Researcher: The target is an HK97 gp10 family phage protein, with this sequence: MEIVRYRPGEAVRWLRTEADALSKGAKDHGREAVQSGDFKQRIGKAATAAAEMGKGAYTRLLHERAQASEYVLQEDRLDIVEPGRIKTVLYSSIKAIQMRSDRAIVVLESGTFLIRPFAHLTAGRVKVPIGWSRNGTEVPFELLVEELAARADVRLEEV

The starting minibinder is: MEEEFREAIREFREQGITFTDEEIESAIDRALARLKAFRKEFGLSDKQYEEARRKFLRDYFYRELLKIAGKNGDNVSLNFN

Predicted structure:
Amino acid sequence: MEIVRYRPGEAVRWLRTEADALSKGAKDHGREAVQSGDFKQRIGKAATAAAEMGKGAYTRLLHERAQASEYVLQEDRLDIVEPGRIKTVLYSSIKAIQMRSDRAIVVLESGTFLIRPFAHLTAGRVKVPIGWSRNGTEVPFELLVEELAARADVRLEEV
Amino acid sequence: MEEEFREAIREFREQGITFTDEEIESAIDRALARLKAFRKEFGLSDKQYEEARRKFLRDYFYRELLKIAGKNGDNVSLNFN
């Protein structure tokens, strides 16, 4: 069988953009704080710059984690790749896969695990899962689950 | 314009988020480009393409609108699982 890689491609691009914007904001607000003659304005701008710097650092960590995260469909197994570890699941050990809303429950002989979108984009009540990049092509989240079910020779059950 | 695009725009408008005609056209074009790339990657027939369009085009369009909203300064966030 072909080796296929699923990565959180769109989430990676979003995190990179956000990290860059926060770095720019921190630099701009820090410069404004130094240039302001009003004491209250200087304190406010400095606090904003510090908050943006902190959020930016966290966003960069998430970006690095996203870049290091993937699902790899190998010949006989699924490799779940995360920073510092790889979990291997043989297709033969999968007893069932249950699709539920925006997640899949993969049932093993001795347990379960979830396959979820890496993230969602939201504005108020509008919420959209971030799909995957399959070998460089942006695809819906569900395709990973469908392909795994086919390789494991199990039915994709909707619950 | 397809009904699902109008529904999406209405849903954003209910959240106080609006778009220019140019932004909407750009989002449609980018959503269709993603669907075309999907068609090419999997070699879809016309019938399979119509089914994929029906299943996925709405989500692609919503994502493009959310990206535009975020760039315009609307309150858009990336929520992690």
């Amino acid at each position: 069988m072909e080796i296929v890689r699923y990565r959180p491609g769109e989430a990676v691009r979003w995190l990179r953009t956000e990290a860059d914007a926060l770095s720019k904001g921190a630099k701009d607000h820090g410069r404004e704080a130094v240039q302001s003659g009003d004491f209250k304005q200087r304190i406010g701008k400095a606090a904003t710059a510090a908050a943006e710097m902190g959020k930016g650092a966290y966003t960069r960590l998430l970006h690095e984690r996203a870049q290091a995260s993937e699902y790899v469909l190998q010949e006989d197994r699924l490799d779940i790749v995360e920073p510092g570890r790889i979990k291997t699941v043989l297709y033969s050990s999968i007893k069932a896969i249950q699709m539920r809303s925006d997640r899949a429950i993969v049932v093993l002989e001795s347990g379960t695990f979830l396959i979820r979108p890496f993230a969602h984009l939201t504005a108020g009540r509008v919420k959209v899962p971030i799909g995957w990049s399959r070998n460089g092509t942006e695809v819906p989240f569900e395709l990973l689950v469908e392909e795994l079910a086919a390789r494991a020779d199990v039915r994709l059950e909707e619950v | 314009m397809e009904e699902e695009f109008r529904e999406a725009i209405r849903e954003f408008r209910e959240q106080g988020i609006t778009f220019t005609d140019e932004e909407i056209e750009s989002a449609i074009d980018r959503a269709l480009a993603r669907l075309k790339a999907f068609r090419k990657e999997f070699g879809l027939s016309d019938k399979q393409y119509e089914e994929a369009r029906r299943k996925f085009l709405r989500d692609y369009f919503y994502r493009e609108l959310l990206k535009i909203a975020g760039k315009n300064g609307d309150n858009v966030s990336l929520n992690f699982n």

Modeller: All structures and changes in binding here are computed predictions, not measurements.

Researcher: Does isoleucine in place of the binder's Phe80 cost us anything in binding?

Modeller: No, it is predicted to gain binding. On the binder's strand, Phe80 rests against the target's Leu15, Leu62, Phe118 and Ala119, while isoleucine keeps only Leu62 and Phe118. The target's Ile130 also trades contact with binder Leu78 for binder Arg63. The contacts don't explain the gain, though a beta-branched residue may suit the strand. This mutant becomes the best design so far.

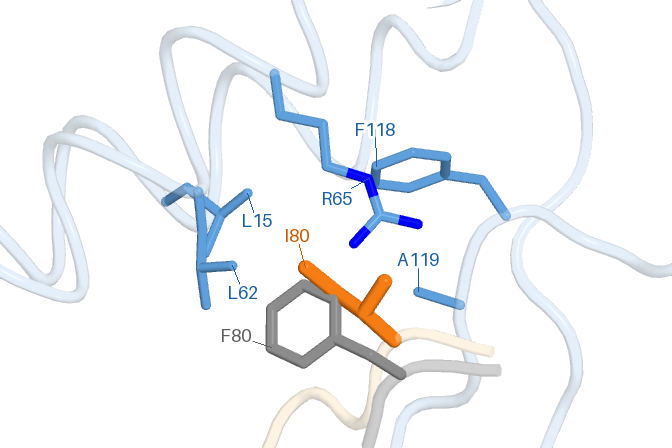
Isoleucine (orange) in place of Phe80 (gray), with target residues including Leu15, Leu62 and Phe118 in blue. Here and below, any dashes link polar atoms that lie close in one sampled model; the text counts only contacts that most of the models share.

Researcher: Does binding get worse or better with methionine in place of Tyr60, asparagine in place of Ser77 and valine in place of Ile80?

Modeller: Most likely neither, by the prediction. Met60 still meets the target's Pro140, Asn77 keeps the backbone hydrogen bond to its Thr122, and Val80 covers its Leu62 and Phe118. Binder Asn81 loses touch with target Arg116, but each replacement seems to do its predecessor's job. None is carried forward.

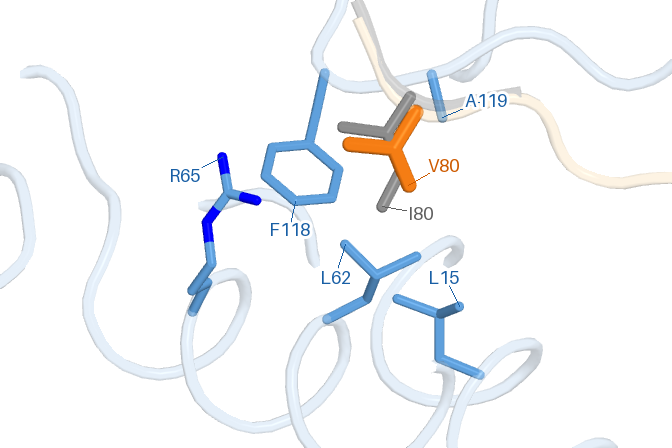
Valine in place of Ile80, near the target's Leu62 and Phe118.

Researcher: What is the expected outcome of phenylalanine in place of Val76?

Modeller: Greatly diminished binding is predicted. Val76 sits in a binder loop against the target's Trp14, and the mutant has no reliable bound arrangement. The ring may be too bulky for that spot, so valine stays.

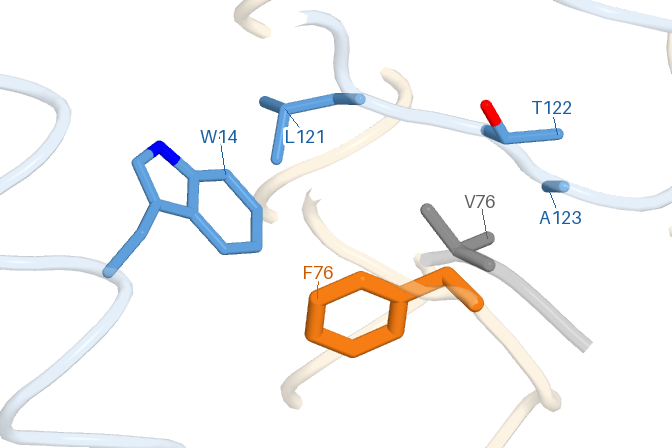
Phenylalanine in place of Val76, with the target's Trp14 and Leu121.

Researcher: Explain whether glutamate in place of Leu78 gains or loses affinity compared with the best design so far.

Modeller: It loses a great deal of predicted affinity. Leu78 reaches from the binder's strand into a hydrophobic patch formed by the target's Ala11, Trp14, Leu15, Ala119 and Leu121. The mutant cannot be placed with confidence, plausibly because burying a carboxylate strips away its water without offering a partner.

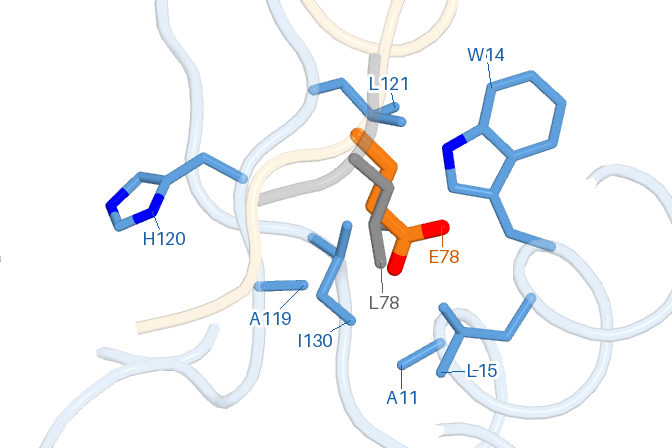
Glutamate in place of Leu78, with the target's Trp14, Leu15 and Leu121.

Researcher: Is there a cost to valine in place of Glu11 together with serine in place of Phe12?

Modeller: Yes, modelled binding weakens. Both original residues, on the binder's first helix, lean on the target's Val126. Val11 only grazes it, and Ser12 makes no lasting contact. Binder Phe38 and Leu66 also let go of target Pro140 and Ala123, respectively. Uncovering Val126 is a likely cause, though neither mutation can be blamed alone.

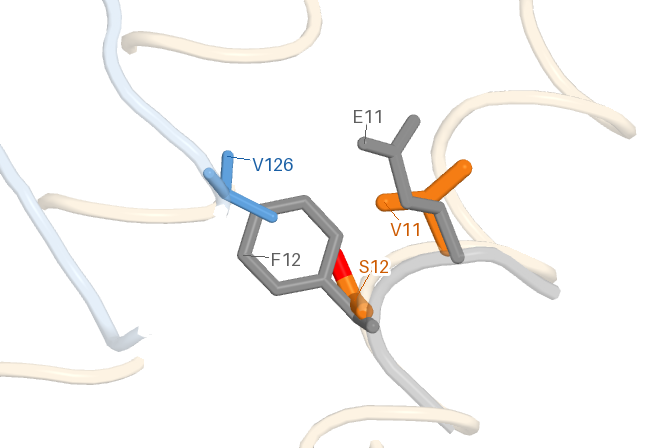
Valine in place of Glu11 and serine in place of Phe12, beside the target's Val126.

Researcher: Is binding worse or better with arginine in place of Asp59 and histidine in place of Arg63?

Modeller: Better, the prediction suggests. Both lie on the binder's third helix. Asp59 puts a negative charge near the target's Glu142, whereas arginine forms a salt bridge with it and lies against target Pro129. His63 gives up the salt bridge to target Glu10 but touches that residue, along with Val128 and Ile130. Turning repulsion into attraction may drive the gain, although the mutations aren't separated. Both join the best design so far.

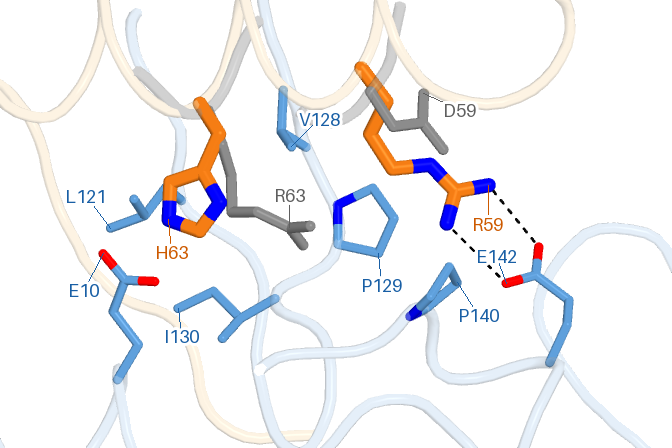
Arginine in place of Asp59 and histidine in place of Arg63, with the target's Glu10, Pro129 and Glu142.

Researcher: What should we expect from glutamine in place of Glu14, lysine in place of Leu66 and isoleucine in place of Asn81?

Modeller: Binding is expected to fall sharply. Glu14 pairs with the target's Arg125, Leu66 nestles among its Leu121, Ala123, Val126 and Val128, and the terminal Asn81 hydrogen-bonds to its Pro117, Phe118 and His120. No dependable complex emerges for the mutant. A charge in Leu66's nonpolar surroundings is a reasonable suspect, but the other mutations could contribute.

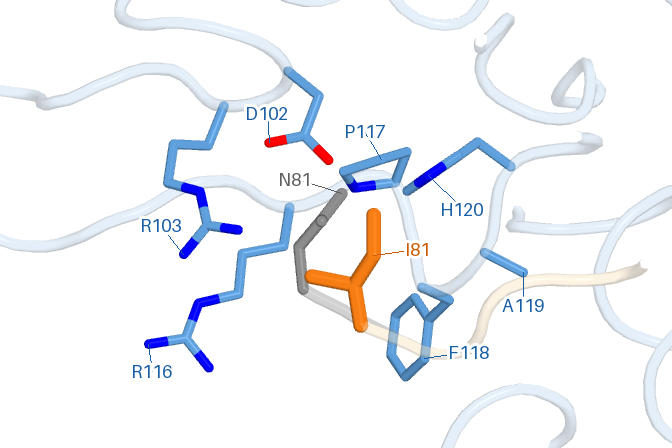
Isoleucine in place of Asn81, with the target's Pro117, Phe118 and His120.

Researcher: Does a mutant with lysine in place of Arg59 and methionine in place of Asn79 gain or lose affinity?

Modeller: It loses computed affinity. Lys59 keeps the salt bridge to the target's Glu142 but leaves its Pro129. On the strand, Met79 keeps the backbone bond to target His120, yet replaces a hydrogen bond to Thr122 with simple contact. Other contacts shift both ways, including a new salt bridge from binder Lys55 to target Glu146, so the cause is uncertain.

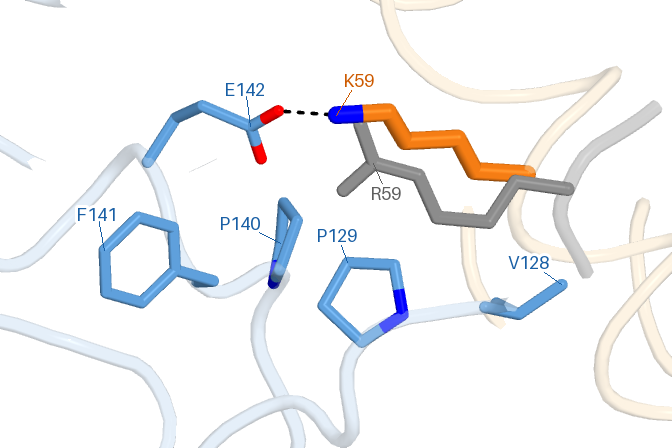
Lysine in place of Arg59, near the target's Pro129 and Glu142.

Researcher: Does serine in place of Glu41 cost us anything?

Modeller: No cost is predicted; binding holds. Glu41, on the binder's second helix, touches the target's Thr137. Serine does too and adds a hydrogen bond, while binder Lys55 pairs with target Glu146. A long acidic side chain seems dispensable here, but without a clear gain Glu41 stays.

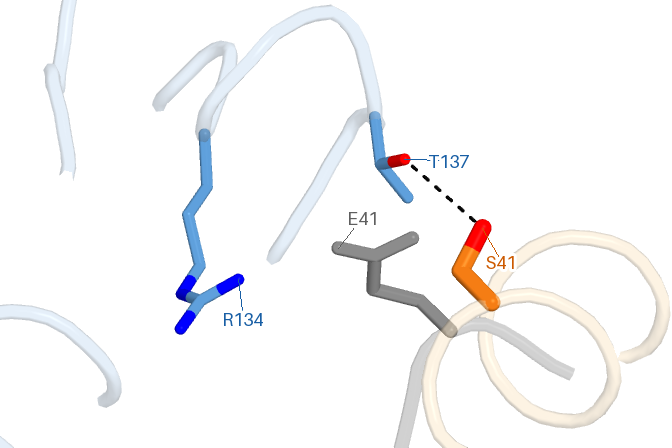
Serine in place of Glu41, with the target's Arg134 and Thr137.

Researcher: Does binding get worse or better with glutamine in place of Tyr62, arginine in place of Leu66 and serine in place of Lys67?

Modeller: Far worse, according to the prediction. On the binder's third helix, Tyr62 and Leu66 cover the target's Val126 and Val128, while Lys67 pairs with its Glu10 and touches its Trp14. The mutant's placement is too uncertain to read. Position 66 again receives a charge, though losing the neighbouring contacts may matter too.

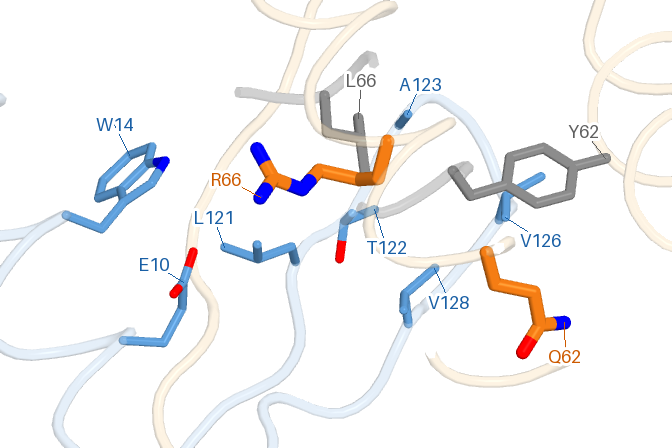
Arginine in place of Leu66 and glutamine in place of Tyr62, with the target's Leu121, Val126 and Val128.

Researcher: What is the expected outcome of glutamate in place of Gln15 and lysine in place of His63?

Modeller: Binding is expected to stay about the same. Glu15, on the first helix, adds a salt bridge to the target's Arg125 but loses a hydrogen bond to its Ala123. Lys63 pairs with target Glu10 but leaves Ile130, and binder Glu11 slips off target Val126. Gains and losses may cancel, and this mutant is set aside.

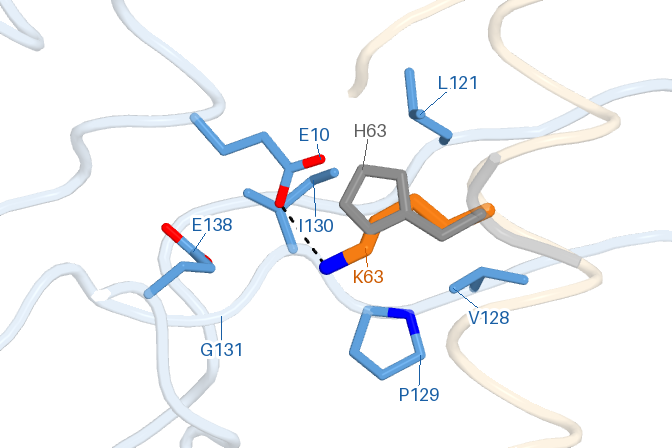
Lysine in place of His63, with the target's Glu10, Val128 and Ile130.

Researcher: Explain whether affinity rises or falls with isoleucine in place of Phe38, methionine in place of Tyr62 and lysine in place of His63.

Modeller: Predicted affinity rises. Lys63 now bridges the target's Glu10 and Glu138. Ile38, on the second helix, keeps target Val139 but not Pro140, and Met62 only brushes Val126 and Val128. Binder Glu41 settles against target Arg134 and Asn135, while binder Glu11 and Lys67 lose some contact. Lys63 brings no net gain in the preceding mutant, so the benefit may depend on the combination. All three enter the best design so far.

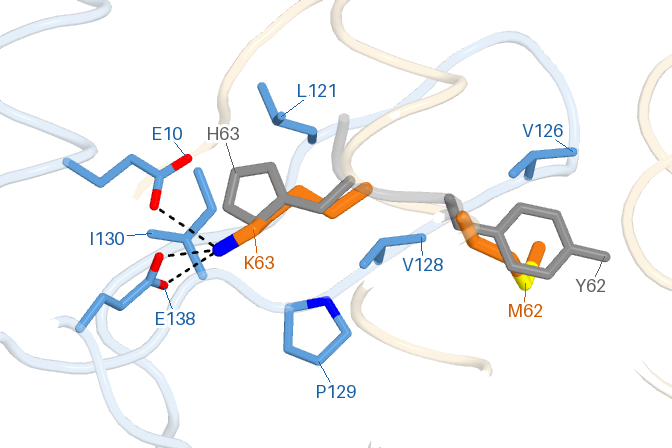
Lysine in place of His63 and methionine in place of Tyr62, with the target's Glu10, Val126, Val128 and Glu138.

Researcher: Do we give up any binding with leucine in place of Ala37, arginine in place of Leu66 and glutamate in place of Lys67?

Modeller: Yes, the predicted loss is large. Ala37 hardly reaches the target's Thr137, but Leu66 covers a hydrophobic surface and Lys67 pairs with target Glu10. With no trustworthy mutant complex, I can only infer that arginine suits that surface poorly and that glutamate may repel Glu10.

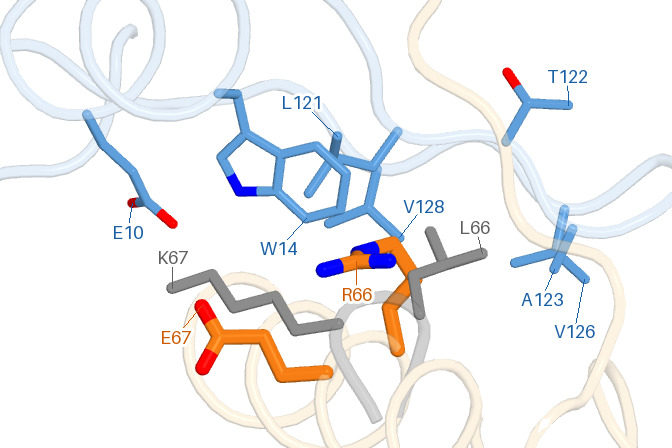
Arginine in place of Leu66 and glutamate in place of Lys67, with the target's Glu10, Leu121 and Val128.

Researcher: Is binding worse or better with arginine in place of Phe56 and leucine in place of Asn81?

Modeller: Worse, as modelled. Phe56, on the third helix, lies against the target's Pro140 and Glu142; arginine keeps only Pro140. Leu81 retains the backbone bond to target Phe118 but exchanges hydrogen bonds to Pro117 and His120 for nonpolar contact. Binder Glu41 also loses its hold on target Asn135. Either mutation could be responsible.

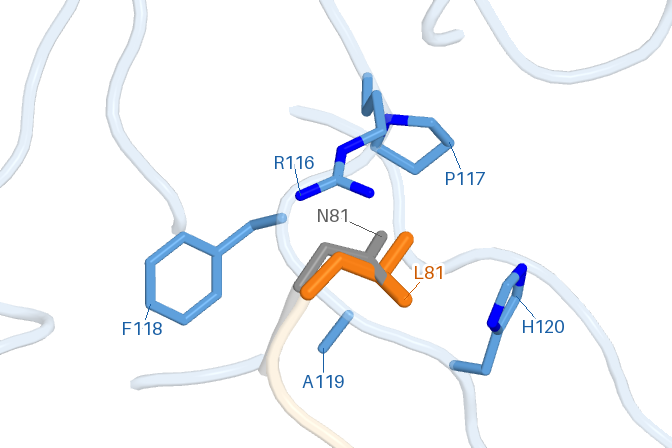
Leucine in place of Asn81, with the target's Pro117, Phe118 and His120.

Researcher: What is expected from glutamine in place of Glu41 and asparagine in place of Leu78?

Modeller: Much weaker binding is expected. Gln41 loses the salt bridge to the target's Arg134 and hydrogen-bonds to its Thr137 instead of Asn135. Asn78 keeps only target Trp14 from leucine's whole patch, and binder Val76 comes off that ring. Since glutamate alone at 78 is also very damaging, losing leucine is the likelier cause.

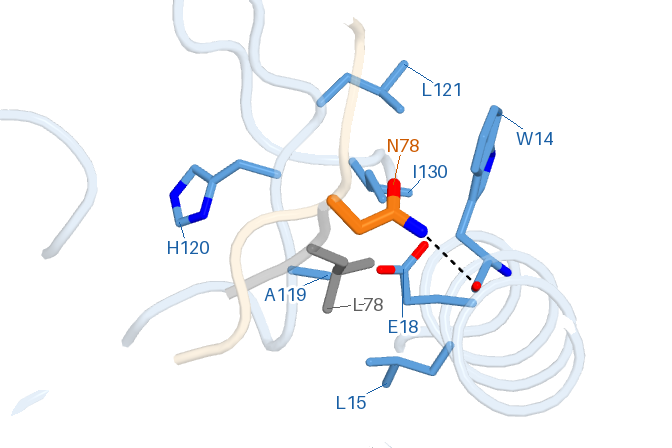
Asparagine in place of Leu78, with the target's Trp14, Leu15 and Leu121.

Researcher: Is affinity gained or lost with leucine in place of Phe42 and threonine in place of Met62?

Modeller: Neither; computed affinity is conserved. Leu42, on the second helix, keeps the target's Arg134 and Leu143 but not Val139. Thr62 and binder Arg59 meet target Val128, while binder Lys63 loses its bridge to Glu138. These changes appear to balance, and neither mutation is kept.

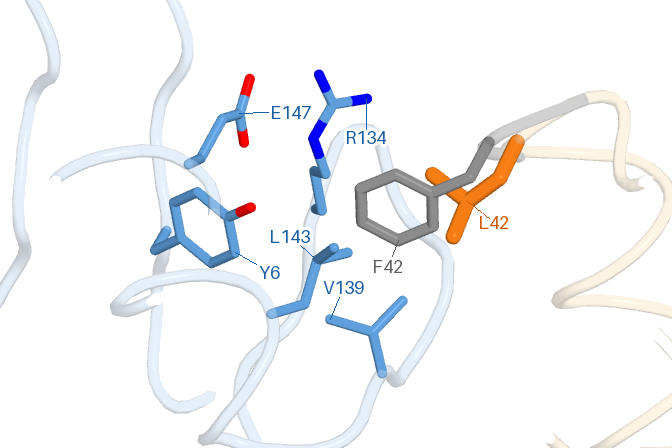
Leucine in place of Phe42, with the target's Arg134, Val139 and Leu143.

Researcher: Which design is best overall?

Modeller: The one carrying Ile38, Arg59, Met62, Lys63 and Ile80, predicted to bind far better than the start: MEEEFREAIREFREQGITFTDEEIESAIDRALARLKAIRKEFGLSDKQYEEARRKFLRRYFMKELLKIAGKNGDNVSLNIN

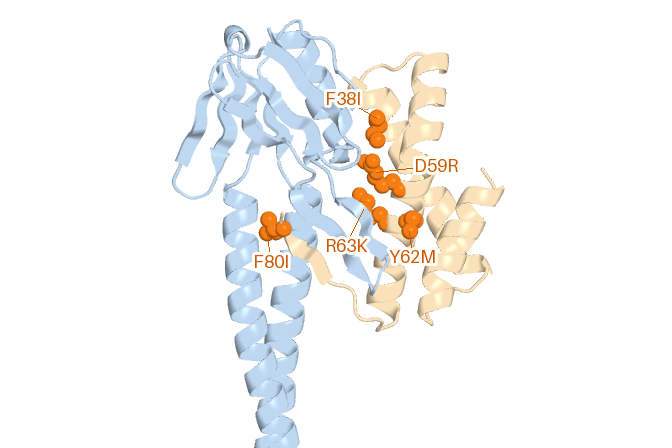
The final complex, with the target pale blue, the binder pale orange and side chains that differ from the start as orange spheres.

Researcher: What does this target want from a binder?

Modeller: The predictions favor backbone pairing from binder residues 77, 79 and 81 to the target's Thr122, His120 and Phe118. Along that stretch they favor a compact valine at 76, leucine at 78 in the patch around target Trp14, and isoleucine or perhaps valine at 80. Asparagines at 79 and 81 seem worth keeping.

On the binder's helices, where the evidence comes mostly from combined mutations, they favor hydrophobic Phe12 and Leu66 over target Val126, Phe56 against target Pro140, and positive residues at 59, 63 and 67 facing the target's Glu142, Glu138 and Glu10. Binder positions 41, 42 and 62 appear more tolerant. The predictions argue against a bulky ring at 76, polar residues at 78, positive charge at 66, and acidic side chains facing the target's glutamates.